The surface this nanobody covers takes in one face of a helix, a nearby loop and a few strand residues. It belongs to an M67 family peptidase from a Schekmanbacteria bacterium. Every structure and binding effect described here is inferred by computation, and none has been observed in an experiment.

Target sequence: MLSIPSSIYDKLIRQLKKEYPYEGCGALLGKDGRVTEIVEFTNIEKSPTSFQCDPYEQLTLLRRLEEEDIDLLCLYHSHPEGECKPSEKDIRLAQFNCYYLIVLLKNLSNPKAGLFSIKDGRYQEEKLVIE

Starting nanobody: QVKLEESGGGLVQAGGSLRLSCAASERNFNIVLMAWFRQAPGAEREFVAVIWVKPDKAYYADSVKGRFTISRDNAKVTVYLQMNNLKREDTAVYFCAVLVNPDPNSLGHYSFYWGQGTQVTVSS

Modelled complex:
Amino acid sequence: MLSIPSSIYDKLIRQLKKEYPYEGCGALLGKDGRVTEIVEFTNIEKSPTSFQCDPYEQLTLLRRLEEEDIDLLCLYHSHPEGECKPSEKDIRLAQFNCYYLIVLLKNLSNPKAGLFSIKDGRYQEEKLVIE
Amino acid sequence: QVKLEESGGGLVQAGGSLRLSCAASERNFNIVLMAWFRQAPGAEREFVAVIWVKPDKAYYADSVKGRFTISRDNAKVTVYLQMNNLKREDTAVYFCAVLVNPDPNSLGHYSFYWGQGTQVTVSS
Repeated sequence: MLSIPSSIYDKLIRQLKKEYPYEGCGALLGKDGRVTEIVEFTNIEKSPTSFQCDPYEQLTLLRRLEEEDIDLLCLYHSHPEGECKPSEKDIRLAQFNCYYLIVLLKNLSNPKAGLFSIKDGRYQEEKLVIE
Repeated sequence: QVKLEESGGGLVQAGGSLRLSCAASERNFNIVLMAWFRQAPGAEREFVAVIWVKPDKAYYADSVKGRFTISRDNAKVTVYLQMNNLKREDTAVYFCAVLVNPDPNSLGHYSFYWGQGTQVTVSS
């Protein structure tokens, strides 16, 4: 289960809408399944069918986790089209033991969010709580 | 605990080449990425290059792009940095780093391991 404050969830949605029609991405940090901070990444590819979040920003975040008592709880990205679930590419490229939040922006006035775990080439739907 | 051993540093004339190596002591960790950083005297440690295991892709600092190549040996948990057309500005202690997921069943927990560093000195 992942719990996201509504204020952080709103920031996440605003960022992802601003990147549309390109995929946006970022990370959610916290402790014990409770999100306390959002880190937005820059998408350096600017493509609606693929994304490359800035690997230096990602490396910088991972370095910060080494120094601070905070955990990487979730990686998120948007799907401008398609379905609110991990793609085959998402599953293949998943390498972090964290939640994955997918936000479908097919209808910008009504974004859909799904939370997943990805392991052993498979995904499982997980409980998302917006507080 | 993962221990990293760097080698290949030394003195080289500007325009020359060096190849750095870094070998990990352990093989039973889920490697997320392998990287090189450098630090000149009195400066902050700065990013040089990283190779992500998934999707097995390399990225470089602008200052070294086109001159340096990072690569890895999957079987030996070894990362390399081929440095060509070296400049005086490349003089630094070079550190390898490895990010591992030591417990694939534990959410949100990762470990960085650092080498002791190897000196690269580029003379004019």

Residues are numbered sequentially along each chain, without an antibody numbering scheme. The target's helix carries Leu59, Leu62, Arg63 and Glu66, and its loop runs from Ala94 to Cys98. Each mutant changes the nanobody and is compared with the working design, the best one so far.

The first mutant, I31T with K54R and Y59L, comes out behind in the prediction. In CDR1, position 31 gives up a faint contact with the target's Gln95. In CDR2, Arg54 keeps the lysine's hydrogen bonds to the target's Ala94 and Gln95 but leaves Leu93, while the leucine at 59 cannot make the tyrosine's hydrogen bond to the target's Gln52. Any of these losses could contribute.

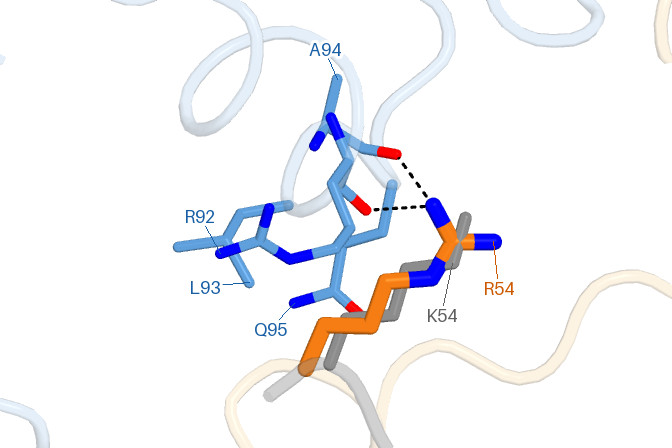
K54R beside the target's Leu93, Ala94 and Gln95, with the old side chain gray, the new one orange and target residues blue. Here and below, any dashes link polar atoms that lie close in one sampled model; the text goes by what most predictions agree on, which may be fewer bonds.

K54P alone is computed to be unfavorable. The proline still rests against the target's Gln95, but both hydrogen bonds and the Leu93 contact disappear. Proline has no backbone NH to donate and restricts the shape of a loop, which may be the trouble here.

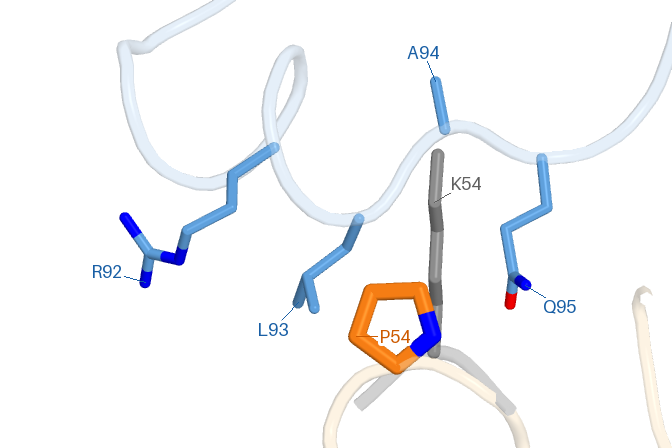
K54P next to target residues Arg92 to Gln95.

Combining I31Y, P55Y and F112G puts the design far behind in the prediction. No reliable bound arrangement emerges, so the new contacts are unknown. Glycine removes a CDR3 ring that lay across the target's Leu59, Leu62, Arg63 and Glu66. That is a plausible cause, though the two new tyrosines could also interfere.

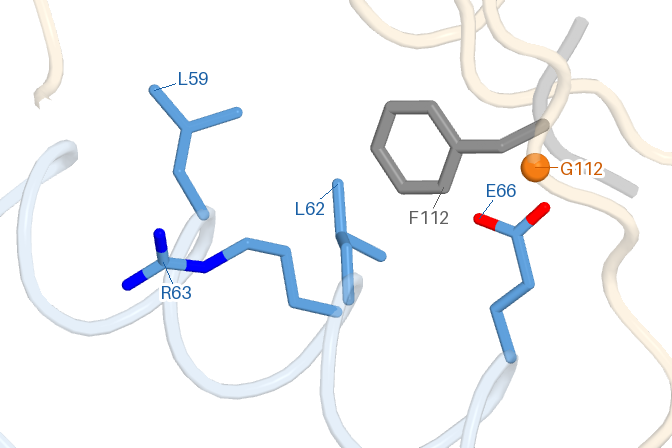
F112G with the target's Leu59, Leu62, Arg63 and Glu66.

With V32I, K54I and S106V, the prediction is about level. Ile54 keeps contact with the target's Leu93 but loses the lysine's hydrogen bonds, while Ile32 gains a backbone bond to Gln95, perhaps in compensation. Val106 still bonds to the target's Asn97 through its backbone, which needs no serine hydroxyl. The working design stays unchanged.

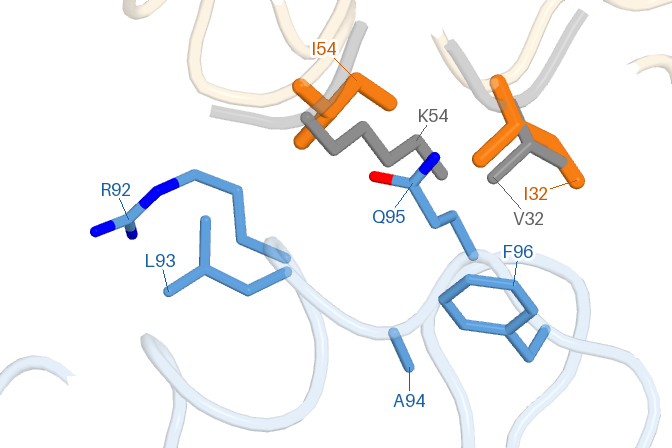
K54I and V32I along target residues Arg92 to Phe96.

The pair M34W and F112W comes out ahead in the prediction. Position 34, in CDR1, makes no lasting target contact with either side chain. Trp112 covers the same helix residues as the phenylalanine and adds a hydrogen bond to the backbone of the target's Leu62, something an indole NH can do and a phenyl ring cannot. Both mutations enter the working design.

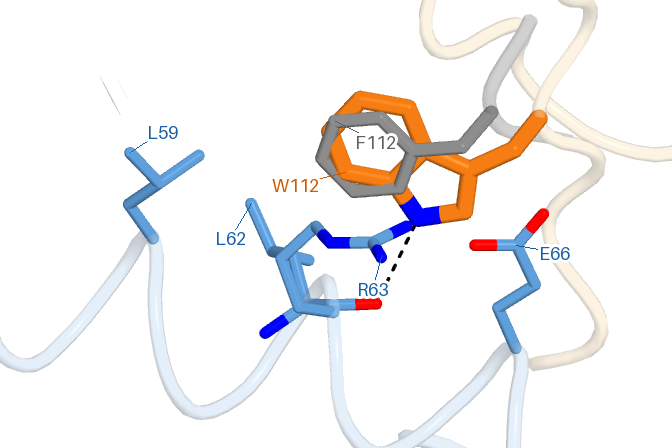
F112W against the target's Leu59, Leu62, Arg63 and Glu66.

P55V together with G108H is computed to be unfavorable. Val55 sits more firmly against the target's Leu93. In CDR3, His108 turns a glancing contact into packing on the target's Asp71, Leu72, Leu73 and Cys98, with a hydrogen bond to the Leu72 backbone. These gains don't explain the result, though replacing proline or glycine may disturb a loop's preferred shape.

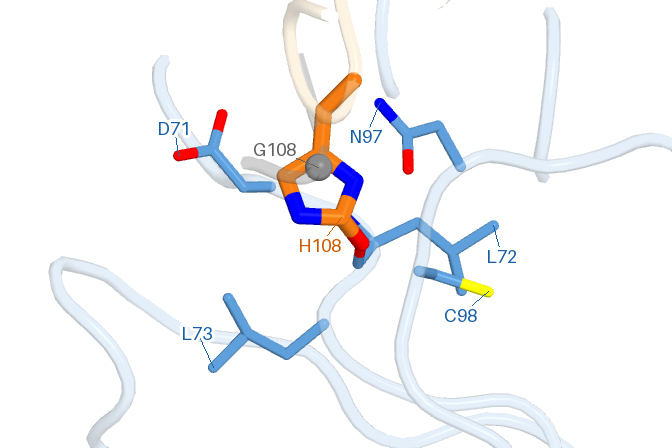
G108H among the target's Asp71, Leu72, Leu73, Asn97 and Cys98.

On its own, W52I falls behind in the prediction. This CDR2 tryptophan spans the target's helix and loop, lying against Gln58, Leu62 and Phe96. Isoleucine only grazes the target's Pro55 and Gln95, so the small branched side chain appears to be a poor substitute for a broad ring.

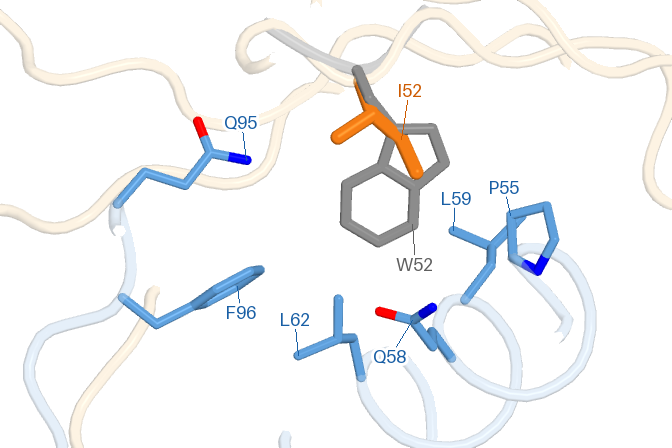
W52I with the target's Gln58, Leu62, Phe96 and nearby residues.

The reversion W112F is also computed to be unfavorable. Phenylalanine touches the same helix residues but loses the bond to the target's Leu62 backbone. The nanobody's Trp114 also loses its bond to Glu66, and its Leu107 leaves the target's Tyr99. Because Trp34 remains, this comparison shows that the prediction prefers tryptophan at 112 in its own right.

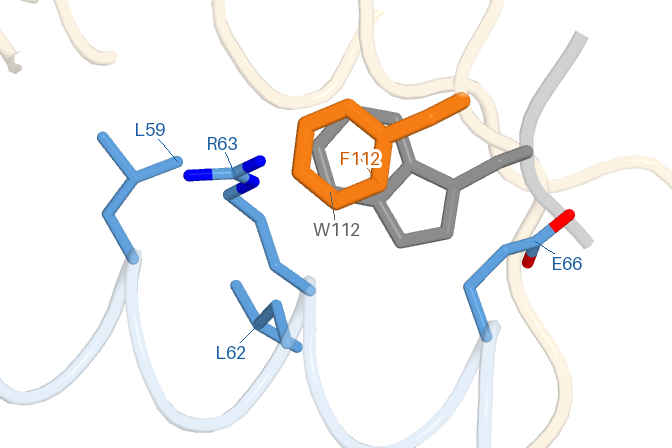
W112F facing the target's Leu59, Leu62, Arg63 and Glu66.

V32I with W52F makes little computed difference, and neither is kept. Ile32 lies against the target's Gln95 and Phe96 just as valine did. Phe52 trades the tryptophan's contacts for one with the target's Pro55. An aromatic ring may fill this space adequately, although the accompanying mutation clouds the comparison.

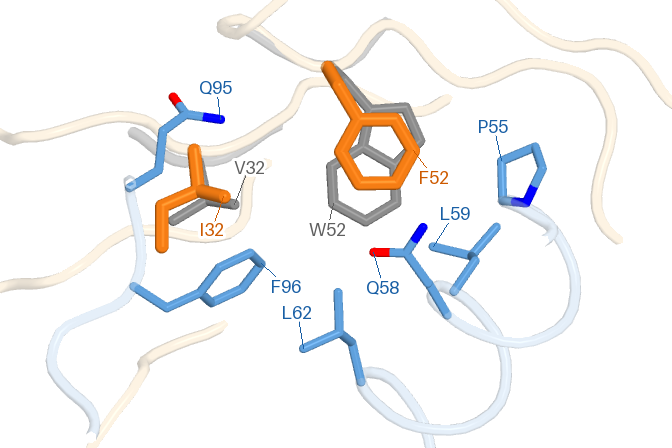
W52F and V32I with the target's Pro55, Gln95, Phe96 and nearby residues.

For K54D and Y110R together, the computed result is strongly unfavorable. The model finds no dependable way to dock this mutant. Aspartate reverses the charge beside the target's Leu93 and Gln95, and arginine brings charge to a CDR3 position that lay on the target's greasy Leu72 and Phe96. Either could be disruptive.

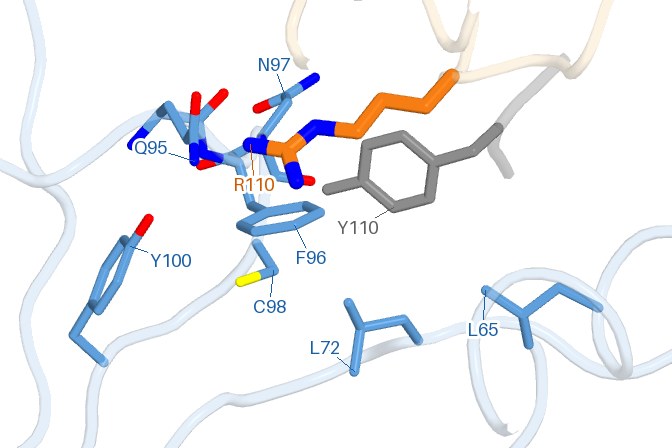
Y110R laid onto the earlier design's pose, near the target's Leu72, Phe96 and Asn97.

A mutant carrying L33M, V53A and Y110F comes out behind in the prediction. Met33 keeps its contact with the target's Leu59, and Ala53 stays at the fringe of Gln95. Phe110 still meets the target's Leu72 and Phe96 but lacks the hydroxyl to bond with the Asn97 backbone. That is the visible loss, though it need not be the cause.

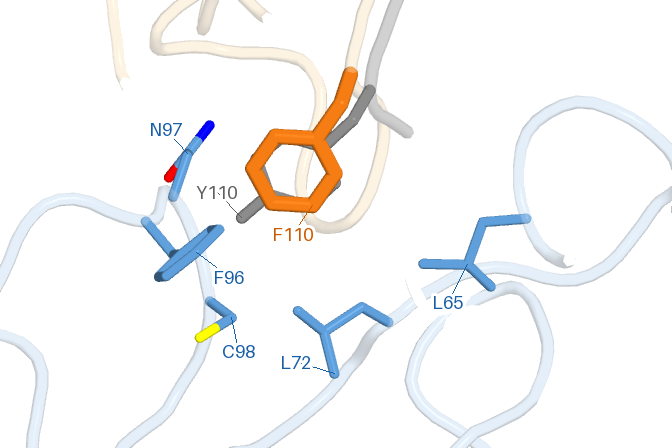
Y110F beside the target's Leu72, Phe96 and Asn97.

V32I, H109K and Y110L are together computed to be favorable. Ile32 preserves valine's contacts. In CDR3, where histidine only brushed the target's Asp71, Lys109 forms a salt bridge with it, despite the like charge of the target's Lys31 nearby. Leu110 holds on to Phe96 without the bond to Asn97, so that bond is dispensable here. The salt bridge is a likely contributor, but it is not tested separately. All three mutations join the working design.

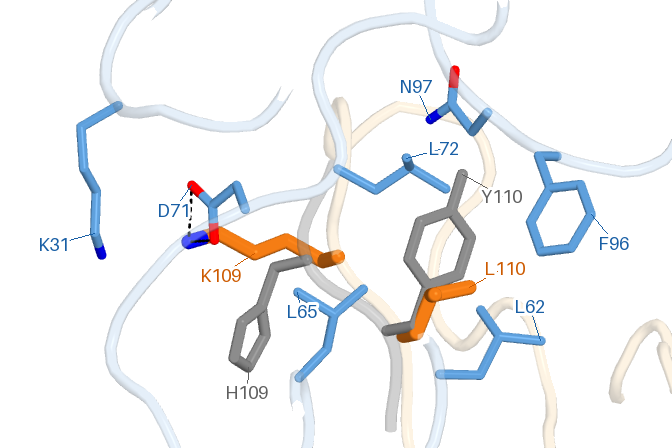
Y110L and H109K with the target's Lys31, Asp71, Leu72 and Phe96.

V50M paired with W112D lands far behind in the prediction. In CDR2, Met50 extends valine's contact with the target's Leu59 to Pro55 and Tyr56. Asp112, however, abandons most of the helix face and sets a negative charge beside the target's Glu66, while the nanobody's Trp114 loses Arg63 and Glu66. Lost packing and charge repulsion probably outweigh anything the methionine adds.

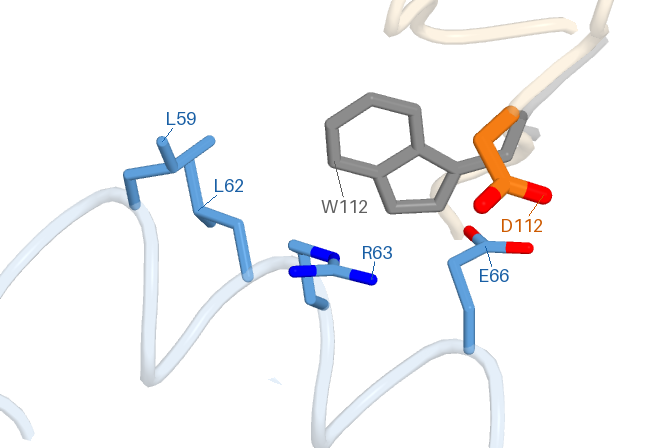
W112D near the target's Leu59, Leu62, Arg63 and Glu66.

The single mutation P102A comes out ahead in the prediction and is carried forward. Neither residue makes lasting contact with the target, but their CDR3 neighbors gain contacts. Asn101 now meets the target's Phe96 and bonds to the Asn97 backbone, and the backbone of Asp103 also bonds to Asn97. Removing the proline's constraint may let CDR3 settle more closely against the target's loop.

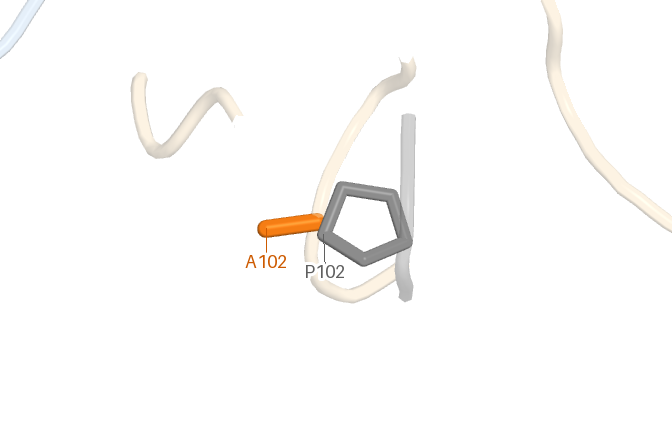
P102A, with no target residue close enough to be drawn.

Together, W52I, L107I and W112N are computed to be strongly unfavorable. Ile52 only skims the target, and Ile107 keeps the target's Cys98 and Tyr99 but leaves Asn97. Asn112 bonds to the target's Glu66 without covering the helix, and the nanobody's Trp114 again loses its contacts. One polar bond seems little compensation for removing two large rings.

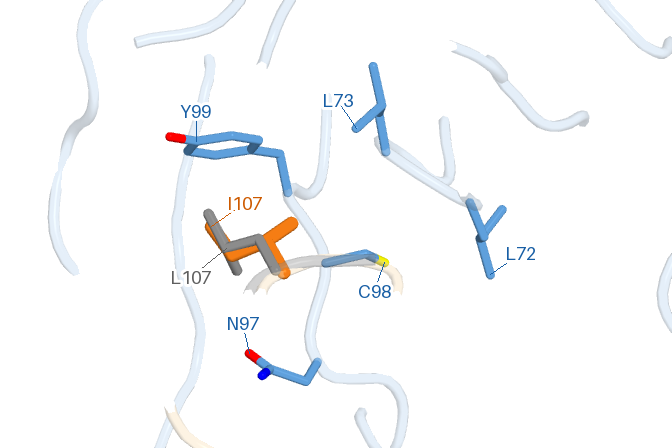
L107I near the target's Asn97, Cys98 and Tyr99.

The prediction hardly moves for W52F with P55L, so the working design stands. Phe52 makes only light contacts, while the new leucine at 55 presses more firmly on the target's Leu93. The nanobody's Lys57 gains a bond to the target's Gln52 as Ser106 loses one to Asn97. These changes may roughly cancel.

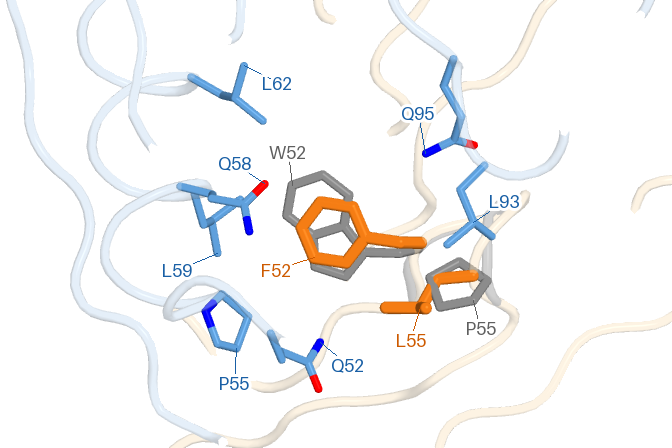
W52F and P55L with the target's Pro55, Leu62, Leu93 and Gln95.

K54L, P104A and L107V are computed to be about neutral as a set and are not kept. Leu54 retains the backbone bond to the target's Gln95 but loses Leu93 and Ala94. Ala104 preserves its backbone bond to the target's Asn97, and Val107 keeps Cys98 and Tyr99 while leaving Asn97. Modest side-chain changes seem tolerable here, perhaps because the backbone bonds survive.

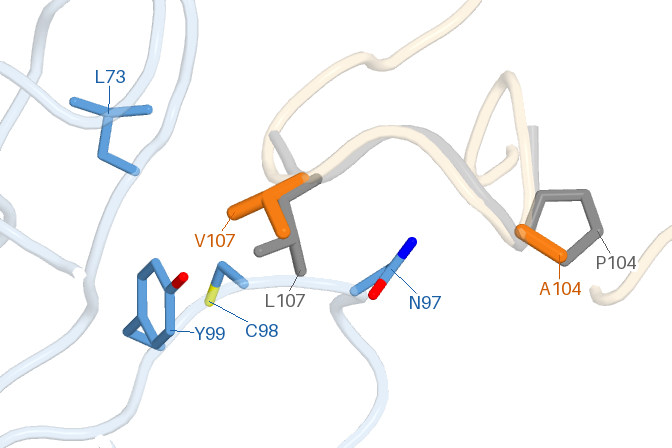
L107V and P104A beside the target's Leu73, Asn97, Cys98 and Tyr99.

The best design overall carries V32I, M34W, P102A, H109K, Y110L and F112W. It comes out far ahead of the starting nanobody in the prediction, with a confidently modelled interface.

Its sequence: QVKLEESGGGLVQAGGSLRLSCAASERNFNIILWAWFRQAPGAEREFVAVIWVKPDKAYYADSVKGRFTISRDNAKVTVYLQMNNLKREDTAVYFCAVLVNADPNSLGKLSWYWGQGTQVTVSS

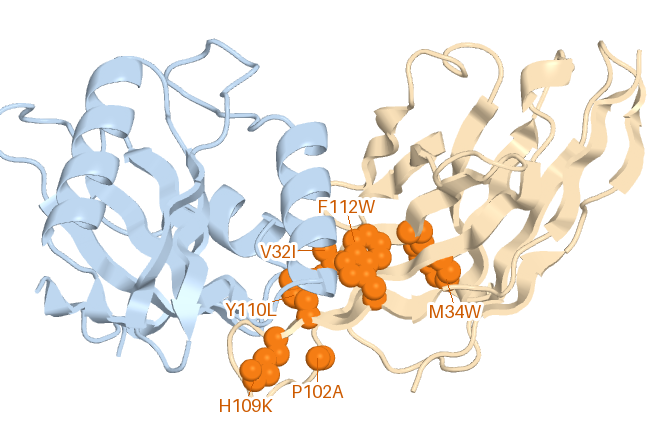
The whole final complex, with the target pale blue, the nanobody pale orange and the side chains that differ from the start as orange spheres.

Against the target's helix, the predictions favor large aromatic side chains. Tryptophan is the best residue tried at nanobody position 112, where it covers the helix face and bonds to the Leu62 backbone. Framework residues Phe37, Phe47 and Trp114 extend that coverage, and Tyr59 of CDR2 bonds to the target's Gln52. Position 52 does best with a ring, either tryptophan or apparently phenylalanine.

Along the target's loop, the predictions favor a CDR3 that can make backbone hydrogen bonds around Asn97, helped by alanine in place of proline at 102. Hydrophobic residues at nanobody positions 32, 107 and 110 suit the stretch from the target's Gln95 to Tyr99, and lysine at 109 pairs with its Asp71. Lysine fits at 54, though isoleucine and leucine appear tolerable in combination.

The clearest choices to avoid are proline at 54, isoleucine at 52 and a return to phenylalanine at 112, each computed to be unfavorable alone. Every mutant with a small residue at 112 falls far behind in the prediction, as does the one with aspartate at 54 and arginine at 110, though all of these carry several mutations.